# Designing a minibinder against a Listeriaceae minor capsid protein

Target, a minor capsid protein from Listeriaceae (possibly a single domain of it): MSLRESFFDAIDAHLNASITMFSELRLSDLDIENQDIIFRFTPSPPGQRYFDRSRLKDFSFQIIVQHESRLTAMNTIEDITESLELSNGELVPDDGSFSLVGCEIYTEPTEIGKTDKNLFMWSAMFQAELSKN

Starting design, a 63-residue minibinder: SRERQARRLSEKFRQGQTLPEFIAIIREGRRLGFAFIEIYNLLKAEQPGFMSAESFYREIKRA

Co-folded model of the target and the binder:
């Protein structure tokens, strides 16, 4: 399992064990047709690249919540944001491939639009630092 | 009702004995619209020595 897969797995398991989620976290591109909770790796804004020269790794990612209820979408992204304010060691991978240094909000939760199917879209962006094992 | 459904899930957890049985009950609860953690809390109440929510979630994903 790649480090990115291991990190995604750990985030998914943490969220589902901590908060009420109307769907599982999906590692995918946006799907404007369905209620969903989407996880995407992103580059460091603006256009920064990961520096992959040590055991320390930085992952930037976005979570988008799409739901027919604006309130459900908003409450879900806010709960996710609170749950992902993580300190050293508070995210544990199943395969032991990393230790979390920390995870914090980079961009506060905000409504970013509505799809043609009237799904309200809320987004937040995060930055995590890992120590590769 | 949601309360009646939760009670029924709890009864199944009380009577269950194996990991596959508990996984099946989780999947039933998901089909009924419960979040994983809501169903897990019913299981843990009936089976206090059961594994953590995070470990069980991963176990289900493997199954």
């Amino acid at each position: 399992m790649s480090l990115r897969e291991s990190f995604f797995d750990a985030i998914d398991a943490h969220l589902n064990a901590s908060i009420t989620m109307f769907s599982e976290l999906r590692l995918s591109d946006l799907d404007i047709e369905n209620q969903d909770i989407i996880f995407r790796f992103t580059p460091s804004p603006p256009g920064q690249r990961y520096f992959d020269r040590s055991r320390l790794k930085d992952f930037s990612f976005q979570i988008i919540v799409q739901h027919e209820s604006r309130l459900t979408a908003m409450n879900t992204i806010e709960d996710i944001t609170e749950s992902l304010e993580l300190s050293n060691g508070e995210l544990v991978p199943d395969d032991g491939s990393f230790s979390l240094v920390g995870c914090e909000i980079y961009t506060e939760p905000t409504e970013i639009g509505k799809t043609d199917k009237n799904l309200f879209m809320w987004s937040a962006m995060f930055q995590a630092e890992l120590s590769k094992n | 009702s949601r309360e009646r459904q939760a009670r029924r899930l709890s009864e199944k957890f009380r009577q269950g004995q194996t990991l596959p049985e508990f996984i099946a009950i989780i999947r039933e609860g998901r089909r009924l619209g419960f979040a994983f953690i809501e169903i897990y809390n019913l299981l843990k109440a009936e089976q206090p020595g059961f594994m953590s929510a995070e470990s069980f979630y991963r176990e289900i994903k493997r199954a």

The site centres on a target helix carrying Asp12, Ala13, Asn16 and Ala17, flanked by loops that contribute Thr20, Glu24, Val92 and Asp94. It combines small nonpolar side chains with polar and acidic ones.

The starting binder meets it mainly through helix 4. There, Ala53 rests on target Ala17 and Glu54 on target Ala13, while Tyr57 hydrogen-bonds to target Asp12 and Asn16. Binder Arg58, Lys61 and Arg62 meet the acidic residues. Outside this helix, the binder's loop residue Ala35 lies against target Thr20, and Ile37 of helix 3 against target Ala17.

All structures and binding changes described here are computational predictions, not experimental observations. Every replacement is in the binder, and each variant is built from and compared with the working design, the best one up to that point.

## Helices 3 and 4 against the target helix

The first variant changes isoleucine 37 to phenylalanine and alanine 53 to proline, and it ranks far lower than the starting design. Both original residues touch target Ala17, whereas the variant cannot be placed on the target with confidence. The aromatic ring may be too bulky, or proline, which lacks a backbone amide hydrogen, may disturb helix 4. The two effects cannot be separated here.

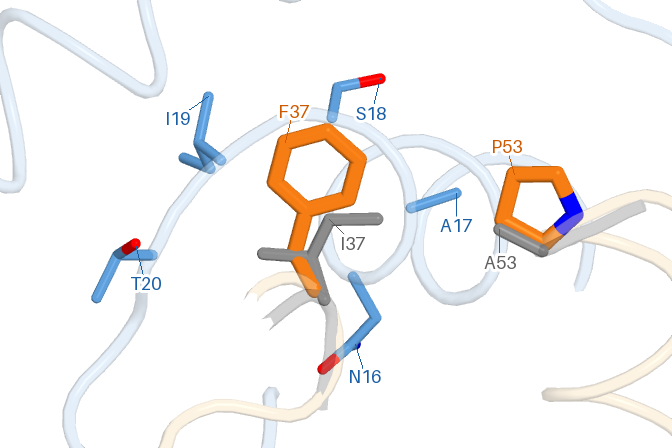
Isoleucine 37 to phenylalanine and alanine 53 to proline, with old side chains in gray, new ones in orange and target residues Asn16 through Thr20 in blue. Only one of the repeated predictions is pictured each time, with dashes for its possible hydrogen bonds; the description keeps to bonds found in a majority of the models.

Changing arginine 58 to glutamate in helix 4 is predicted to be very harmful. The arginine lies against target Ala13 and Asp94 and hydrogen-bonds to the backbone of target Val92; with glutamate, no reliable complex emerges. A carboxylate cannot donate that hydrogen bond, and its negative charge would probably be repelled by the target's aspartate.

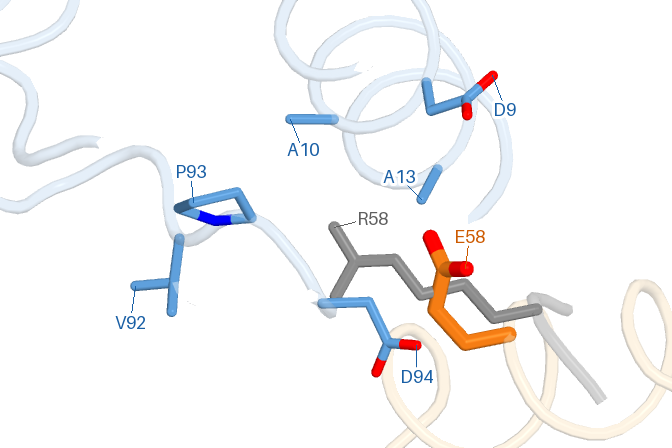
Arginine 58 to glutamate, near target Ala13, Val92 and Asp94.

With phenylalanine 36 to methionine, in helix 3, predicted affinity falls sharply. The phenylalanine only grazes target Asn16, yet without it the binder's position becomes uncertain. So slight a contact does not explain the loss. One possibility is that the rigid ring supports the binder's own fold better than a flexible methionine can.

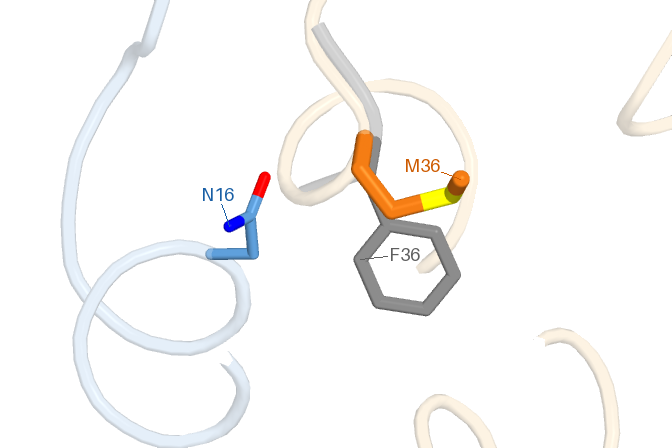
Phenylalanine 36 to methionine beside target Asn16, with the variant overlaid on the earlier design's pose.

The replacement of glutamate 54 to valine, in helix 4, is predicted to be helpful. Glutamate sits against target Ala13, while valine sits against target Ala17. A compact nonpolar side chain plausibly suits these methyl groups better, and removing a negative charge may also help at an acidic site. Val54 becomes part of the working design.

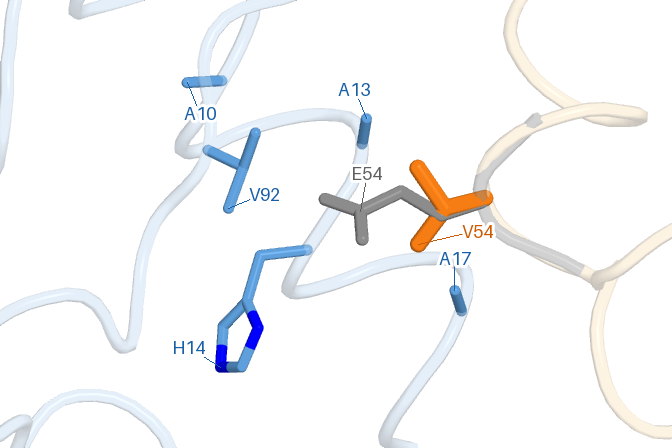
Glutamate 54 to valine, with target Ala13, His14 and Ala17.

On this background, a variant changing phenylalanine 36 to histidine ranks much worse. Where phenylalanine brushes target Asn16, the histidine variant has no dependable bound arrangement to examine. Histidine keeps a flat ring but is smaller and more polar, which suggests that aromatic character alone is not enough here.

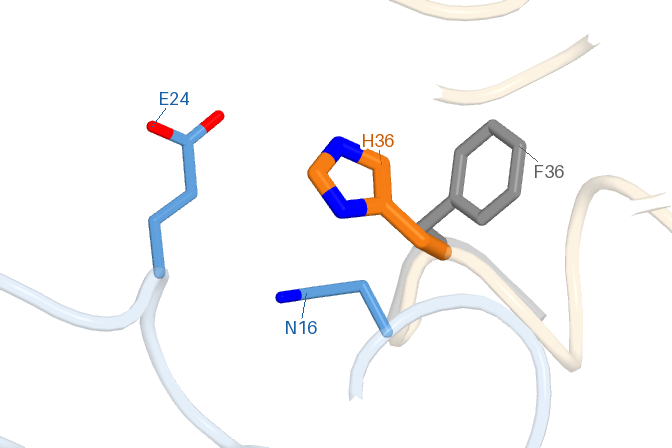
Phenylalanine 36 to histidine, superimposed on the earlier design's pose near target Asn16 and Glu24.

## Helix 4 and the polar side chains of the site

Near the binder's C-terminus, changing arginine 62 to tyrosine reduces predicted binding. A salt bridge to target Asp94 gives way to glancing contacts with target Met1 and Asp94. Binder Lys61 gains a salt bridge to target Asp9, but this apparently does not compensate for placing a neutral ring where there was a complementary charge.

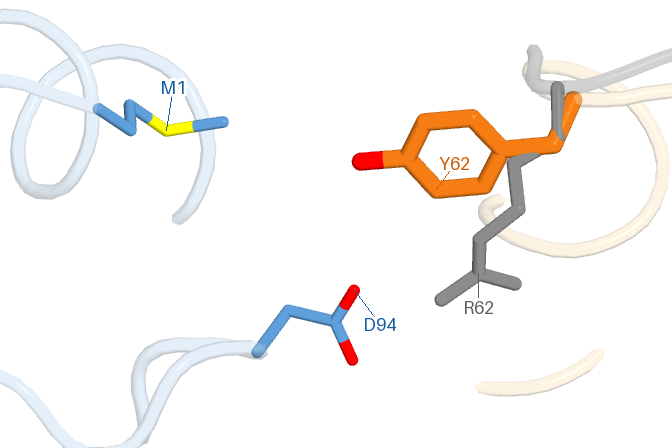
Arginine 62 to tyrosine, with target Met1 and Asp94.

Combining alanine 53 to glutamate with tyrosine 57 to leucine is predicted to be strongly harmful. In the working design, the alanine touches target Ala17, while the tyrosine covers target Asp12, Ala13 and Asn16 and hydrogen-bonds to the aspartate and asparagine. The variant yields no trustworthy complex. Leucine has no hydroxyl for those bonds, and glutamate brings charge to a nonpolar contact, so either or both could be responsible.

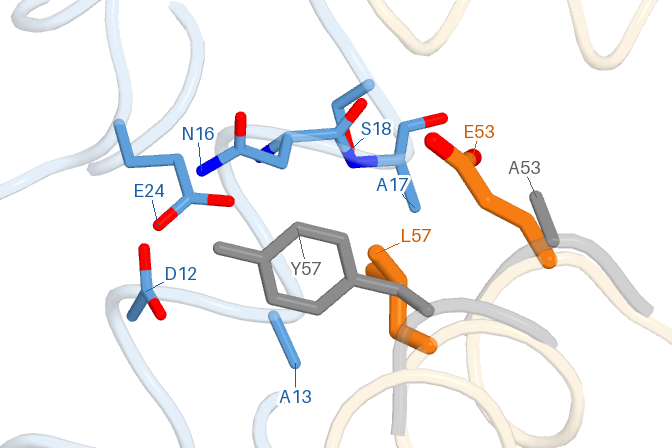
Tyrosine 57 to leucine and alanine 53 to glutamate, overlaid on the earlier design's pose by target Asp12, Ala13, Asn16 and Ala17.

A variant pairing isoleucine 37 to valine with tyrosine 57 to alanine ranks far lower. Its placement on the target is unresolved. Valine shortens the side chain that meets target Ala17, and alanine removes both the ring and the hydroxyl of the tyrosine. The latter is the larger chemical change and the likelier cause, although this variant does not isolate it.

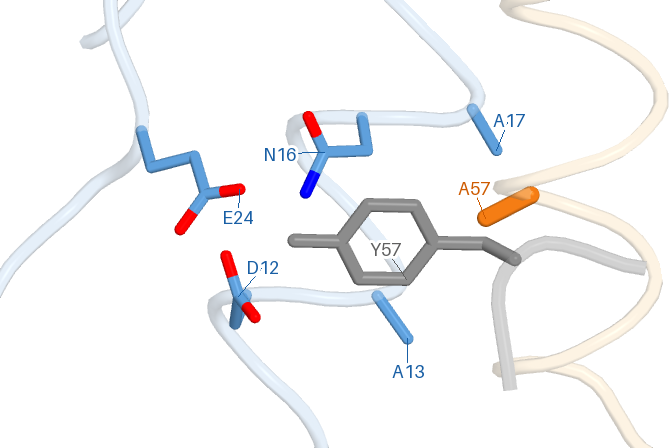
Tyrosine 57 to alanine, facing target Asp12, Ala13 and Asn16.

## Helix 3 and the margins of the interface

Predicted binding is greatly reduced on changing phenylalanine 36 to glutamine. An amide could in principle turn the faint contact with target Asn16 into a hydrogen bond, but no convincing bound structure results. Together with methionine and histidine, this points to a need for a large hydrophobic ring at the position.

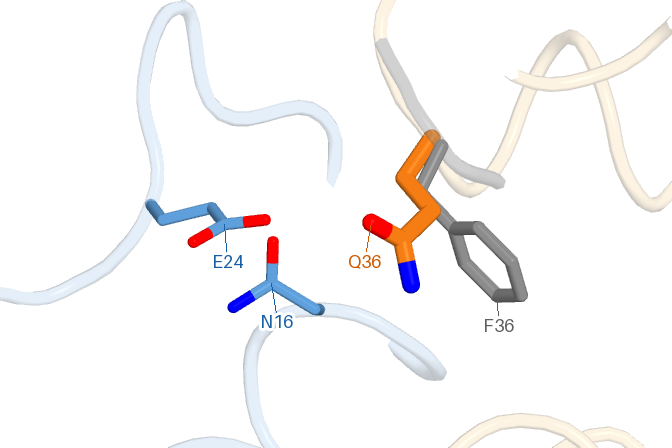
Phenylalanine 36 to glutamine, set onto the earlier design's pose with target Asn16 and Glu24.

Two neighbouring replacements in helix 3, isoleucine 37 to aspartate and glutamate 38 to arginine, give a variant that ranks worse. Binder position 37 leaves target Ala17 for target Ile19 and Thr20, forming a hydrogen bond to the threonine. At position 38, glutamate's light touch on target Thr20 disappears, and arginine finds no lasting partner. The new hydrogen bond may not repay the lost nonpolar packing, though the arginine could contribute too.

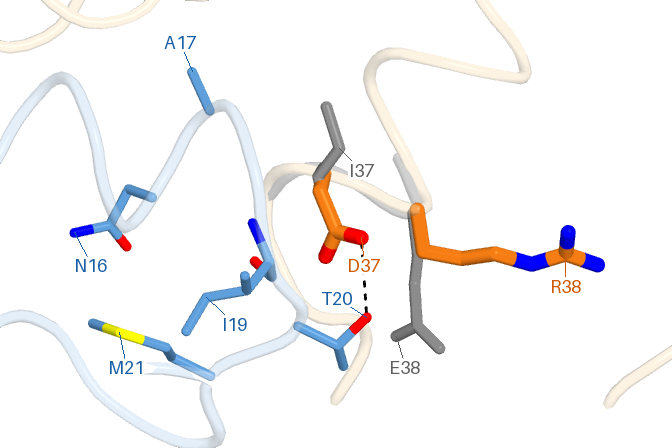
Isoleucine 37 to aspartate and glutamate 38 to arginine, near target Ala17, Ile19 and Thr20.

Trimming isoleucine 60 to valine in helix 4 improves predicted binding. Neither side chain is in steady contact with the target, so the contacts offer no explanation. Removing one carbon might let the binder's helices settle together more favorably. The working design now carries Val54 and Val60.

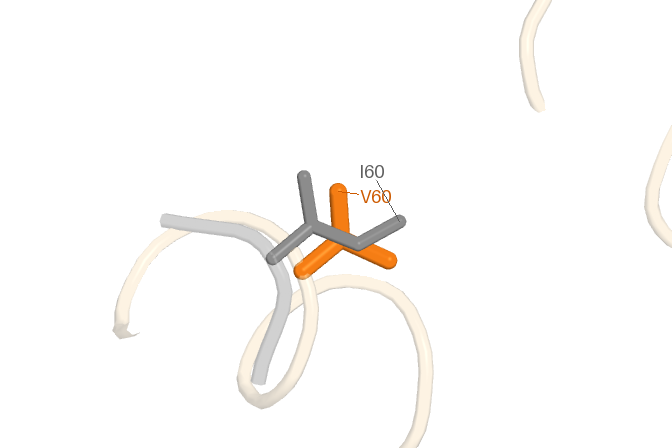
Isoleucine 60 to valine, with no target residue near enough to be shown.

Phenylalanine 36 to histidine is tried again, now with Val60 present, and predicted affinity falls steeply. As before, the original ring only skims target Asn16, and the variant has no well-defined position on the target. The change at binder position 60 does not appear to make histidine acceptable.

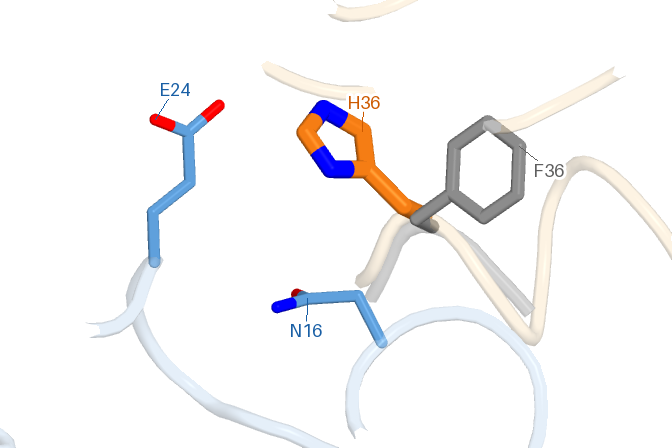
Phenylalanine 36 to histidine beside target Asn16 and Glu24, with the variant aligned to the earlier design's pose.

## The binding face of helix 4 and the scaffold behind it

Changing valine 54 to arginine is predicted to be highly harmful. The valine contacts target Ala17, whereas the longer arginine reaches target Val92 instead. Valine thus outranks both a negative and a positive residue here, suggesting that compact nonpolar packing matters more at this position than complementing the site's overall charge.

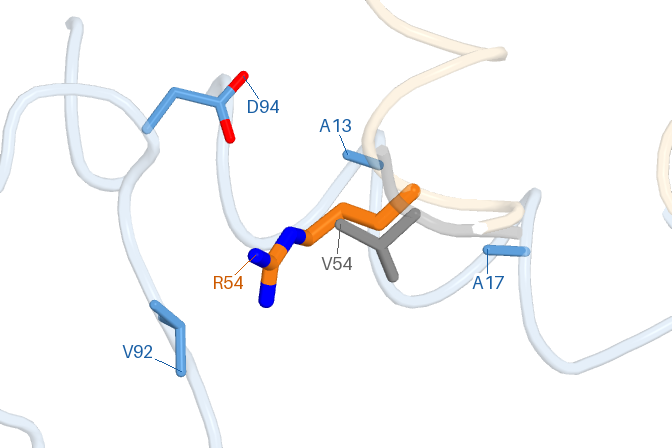
Valine 54 to arginine, among target Ala13, Ala17, Val92 and Asp94.

The variant with lysine 61 to leucine ranks lower. In the working design the lysine forms a salt bridge with target Asp12, which leucine hardly reaches, and binder Arg58 also loses its contact with target Ala13. Leucine is generally comfortable in a helix, so the missing positive charge is the more likely cause.

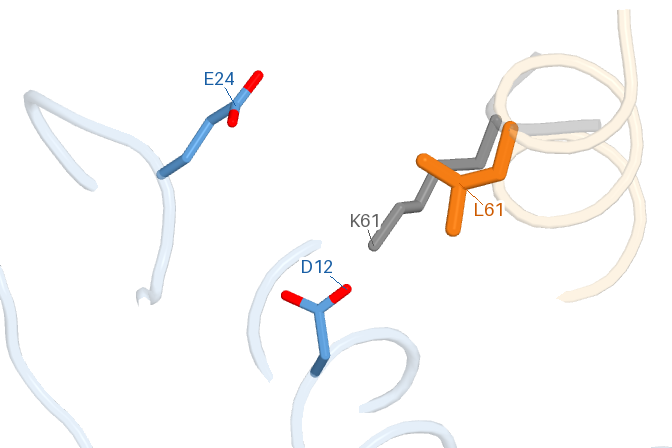
Lysine 61 to leucine, opposite target Asp12 and Glu24.

Shortening arginine 58 to alanine greatly reduces predicted binding. The hydrogen bond to the backbone of target Val92 and the packing against target Ala13 are gone, leaving only a marginal contact with target Asp94. Binder Tyr57 picks up a contact with target Glu24, without rescuing the variant. Since alanine is neutral, the earlier glutamate result probably reflects the loss of arginine as well as any repulsion.

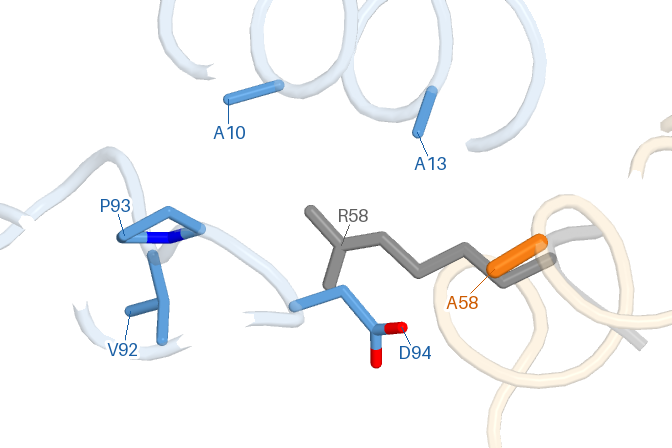
Arginine 58 to alanine, with target Ala13, Val92, Pro93 and Asp94.

With glutamine 17 to arginine in a binder loop and isoleucine 39 to alanine in helix 3, predicted affinity rises. Neither position holds a contact with the target before or after, so direct interactions do not account for the gain. The added positive charge might attract the acidic target from a distance, or the smaller alanine might adjust the binder's internal packing. Neither replacement can be credited alone, and both join Val54 and Val60 in the working design.

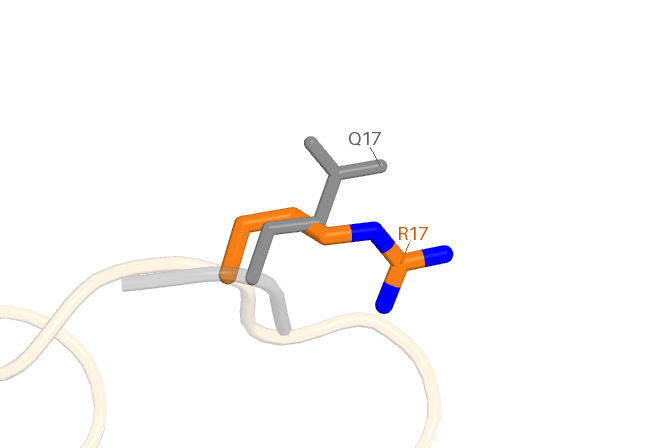
Glutamine 17 to arginine in the binder, with no target residue within drawing range.

A variant changing arginine 58 to tryptophan ranks far worse. The indole spreads over target Asp9, Ala10, Ala13 and Asp94, and binder Phe36 now sits against target Asn16, but the hydrogen bond to the backbone of target Val92 is lost. Broader contact seems no substitute for arginine's charge and long-reaching hydrogen-bond donors, a reading that also fits glutamate and alanine.

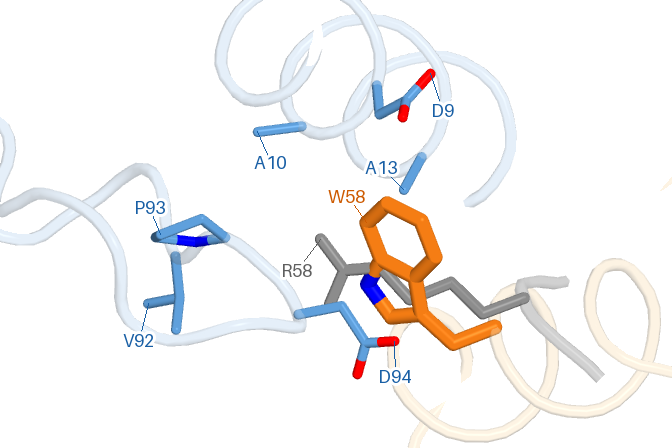
Arginine 58 to tryptophan, beside target Asp9, Ala10, Ala13, Val92 and Asp94.

Enlarging alanine 53 to tyrosine is predicted to be severely harmful. The alanine's methyl group rests directly on target Ala17, and with tyrosine no credible binding arrangement is found. The two helices probably approach too closely here to admit a ring.

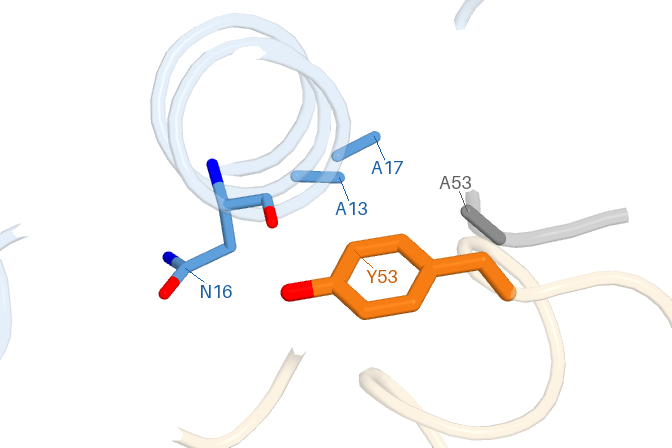
Alanine 53 to tyrosine, near target Ala13, Asn16 and Ala17.

## The whole interface

The best design overall combines glutamine 17 to arginine, isoleucine 39 to alanine, glutamate 54 to valine and isoleucine 60 to valine. It ranks far higher than the starting design, and its interface is predicted with confidence.

Final sequence: SRERQARRLSEKFRQGRTLPEFIAIIREGRRLGFAFIEAYNLLKAEQPGFMSAVSFYREVKRA

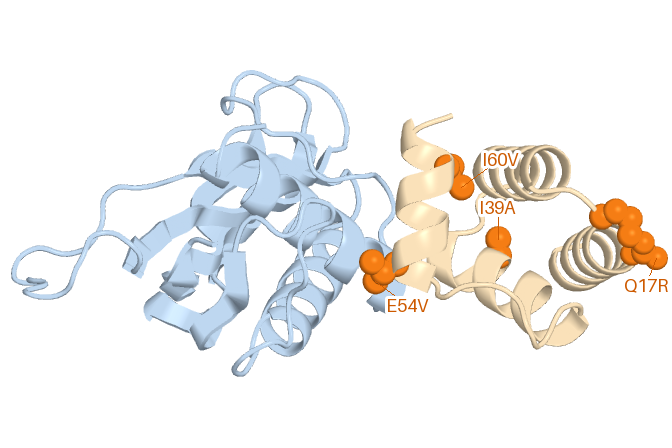
The whole final complex, with the target in pale blue, the binder in pale orange and side chains that differ from the start as orange spheres.

Around target Ala17, the predictions favor a close-fitting nonpolar patch on the binder: a very small residue at 53, a compact hydrophobic one at 54, and isoleucine at 37, which also reaches target Ile19 in the final complex. Nearby, binder Ala35 meets target Thr20. Binder Tyr57 spans target Asp12, Ala13, Asn16 and Glu24, offering both a ring for packing and a hydroxyl for hydrogen bonds. The case for Ile37 and Tyr57 is less direct, since they are replaced only in paired variants, and Ala35 is untested.

Toward the acidic residues, the predictions favor long, positively charged side chains. Binder Arg58 lies against target Ala13 and Asp94 and bonds to the backbone of target Val92, Lys61 pairs with target Asp12 and Glu24, and Arg62 pairs with target Asp94. The predictions also favor keeping binder Phe36 despite its slight contact and, away from the target, Val60 and the combination of Arg17 with Ala39. They argue against bulk at binder position 53, charge of either sign at 54, smaller or more polar residues at 36, and giving up the basic side chains at 61, 62 and especially 58.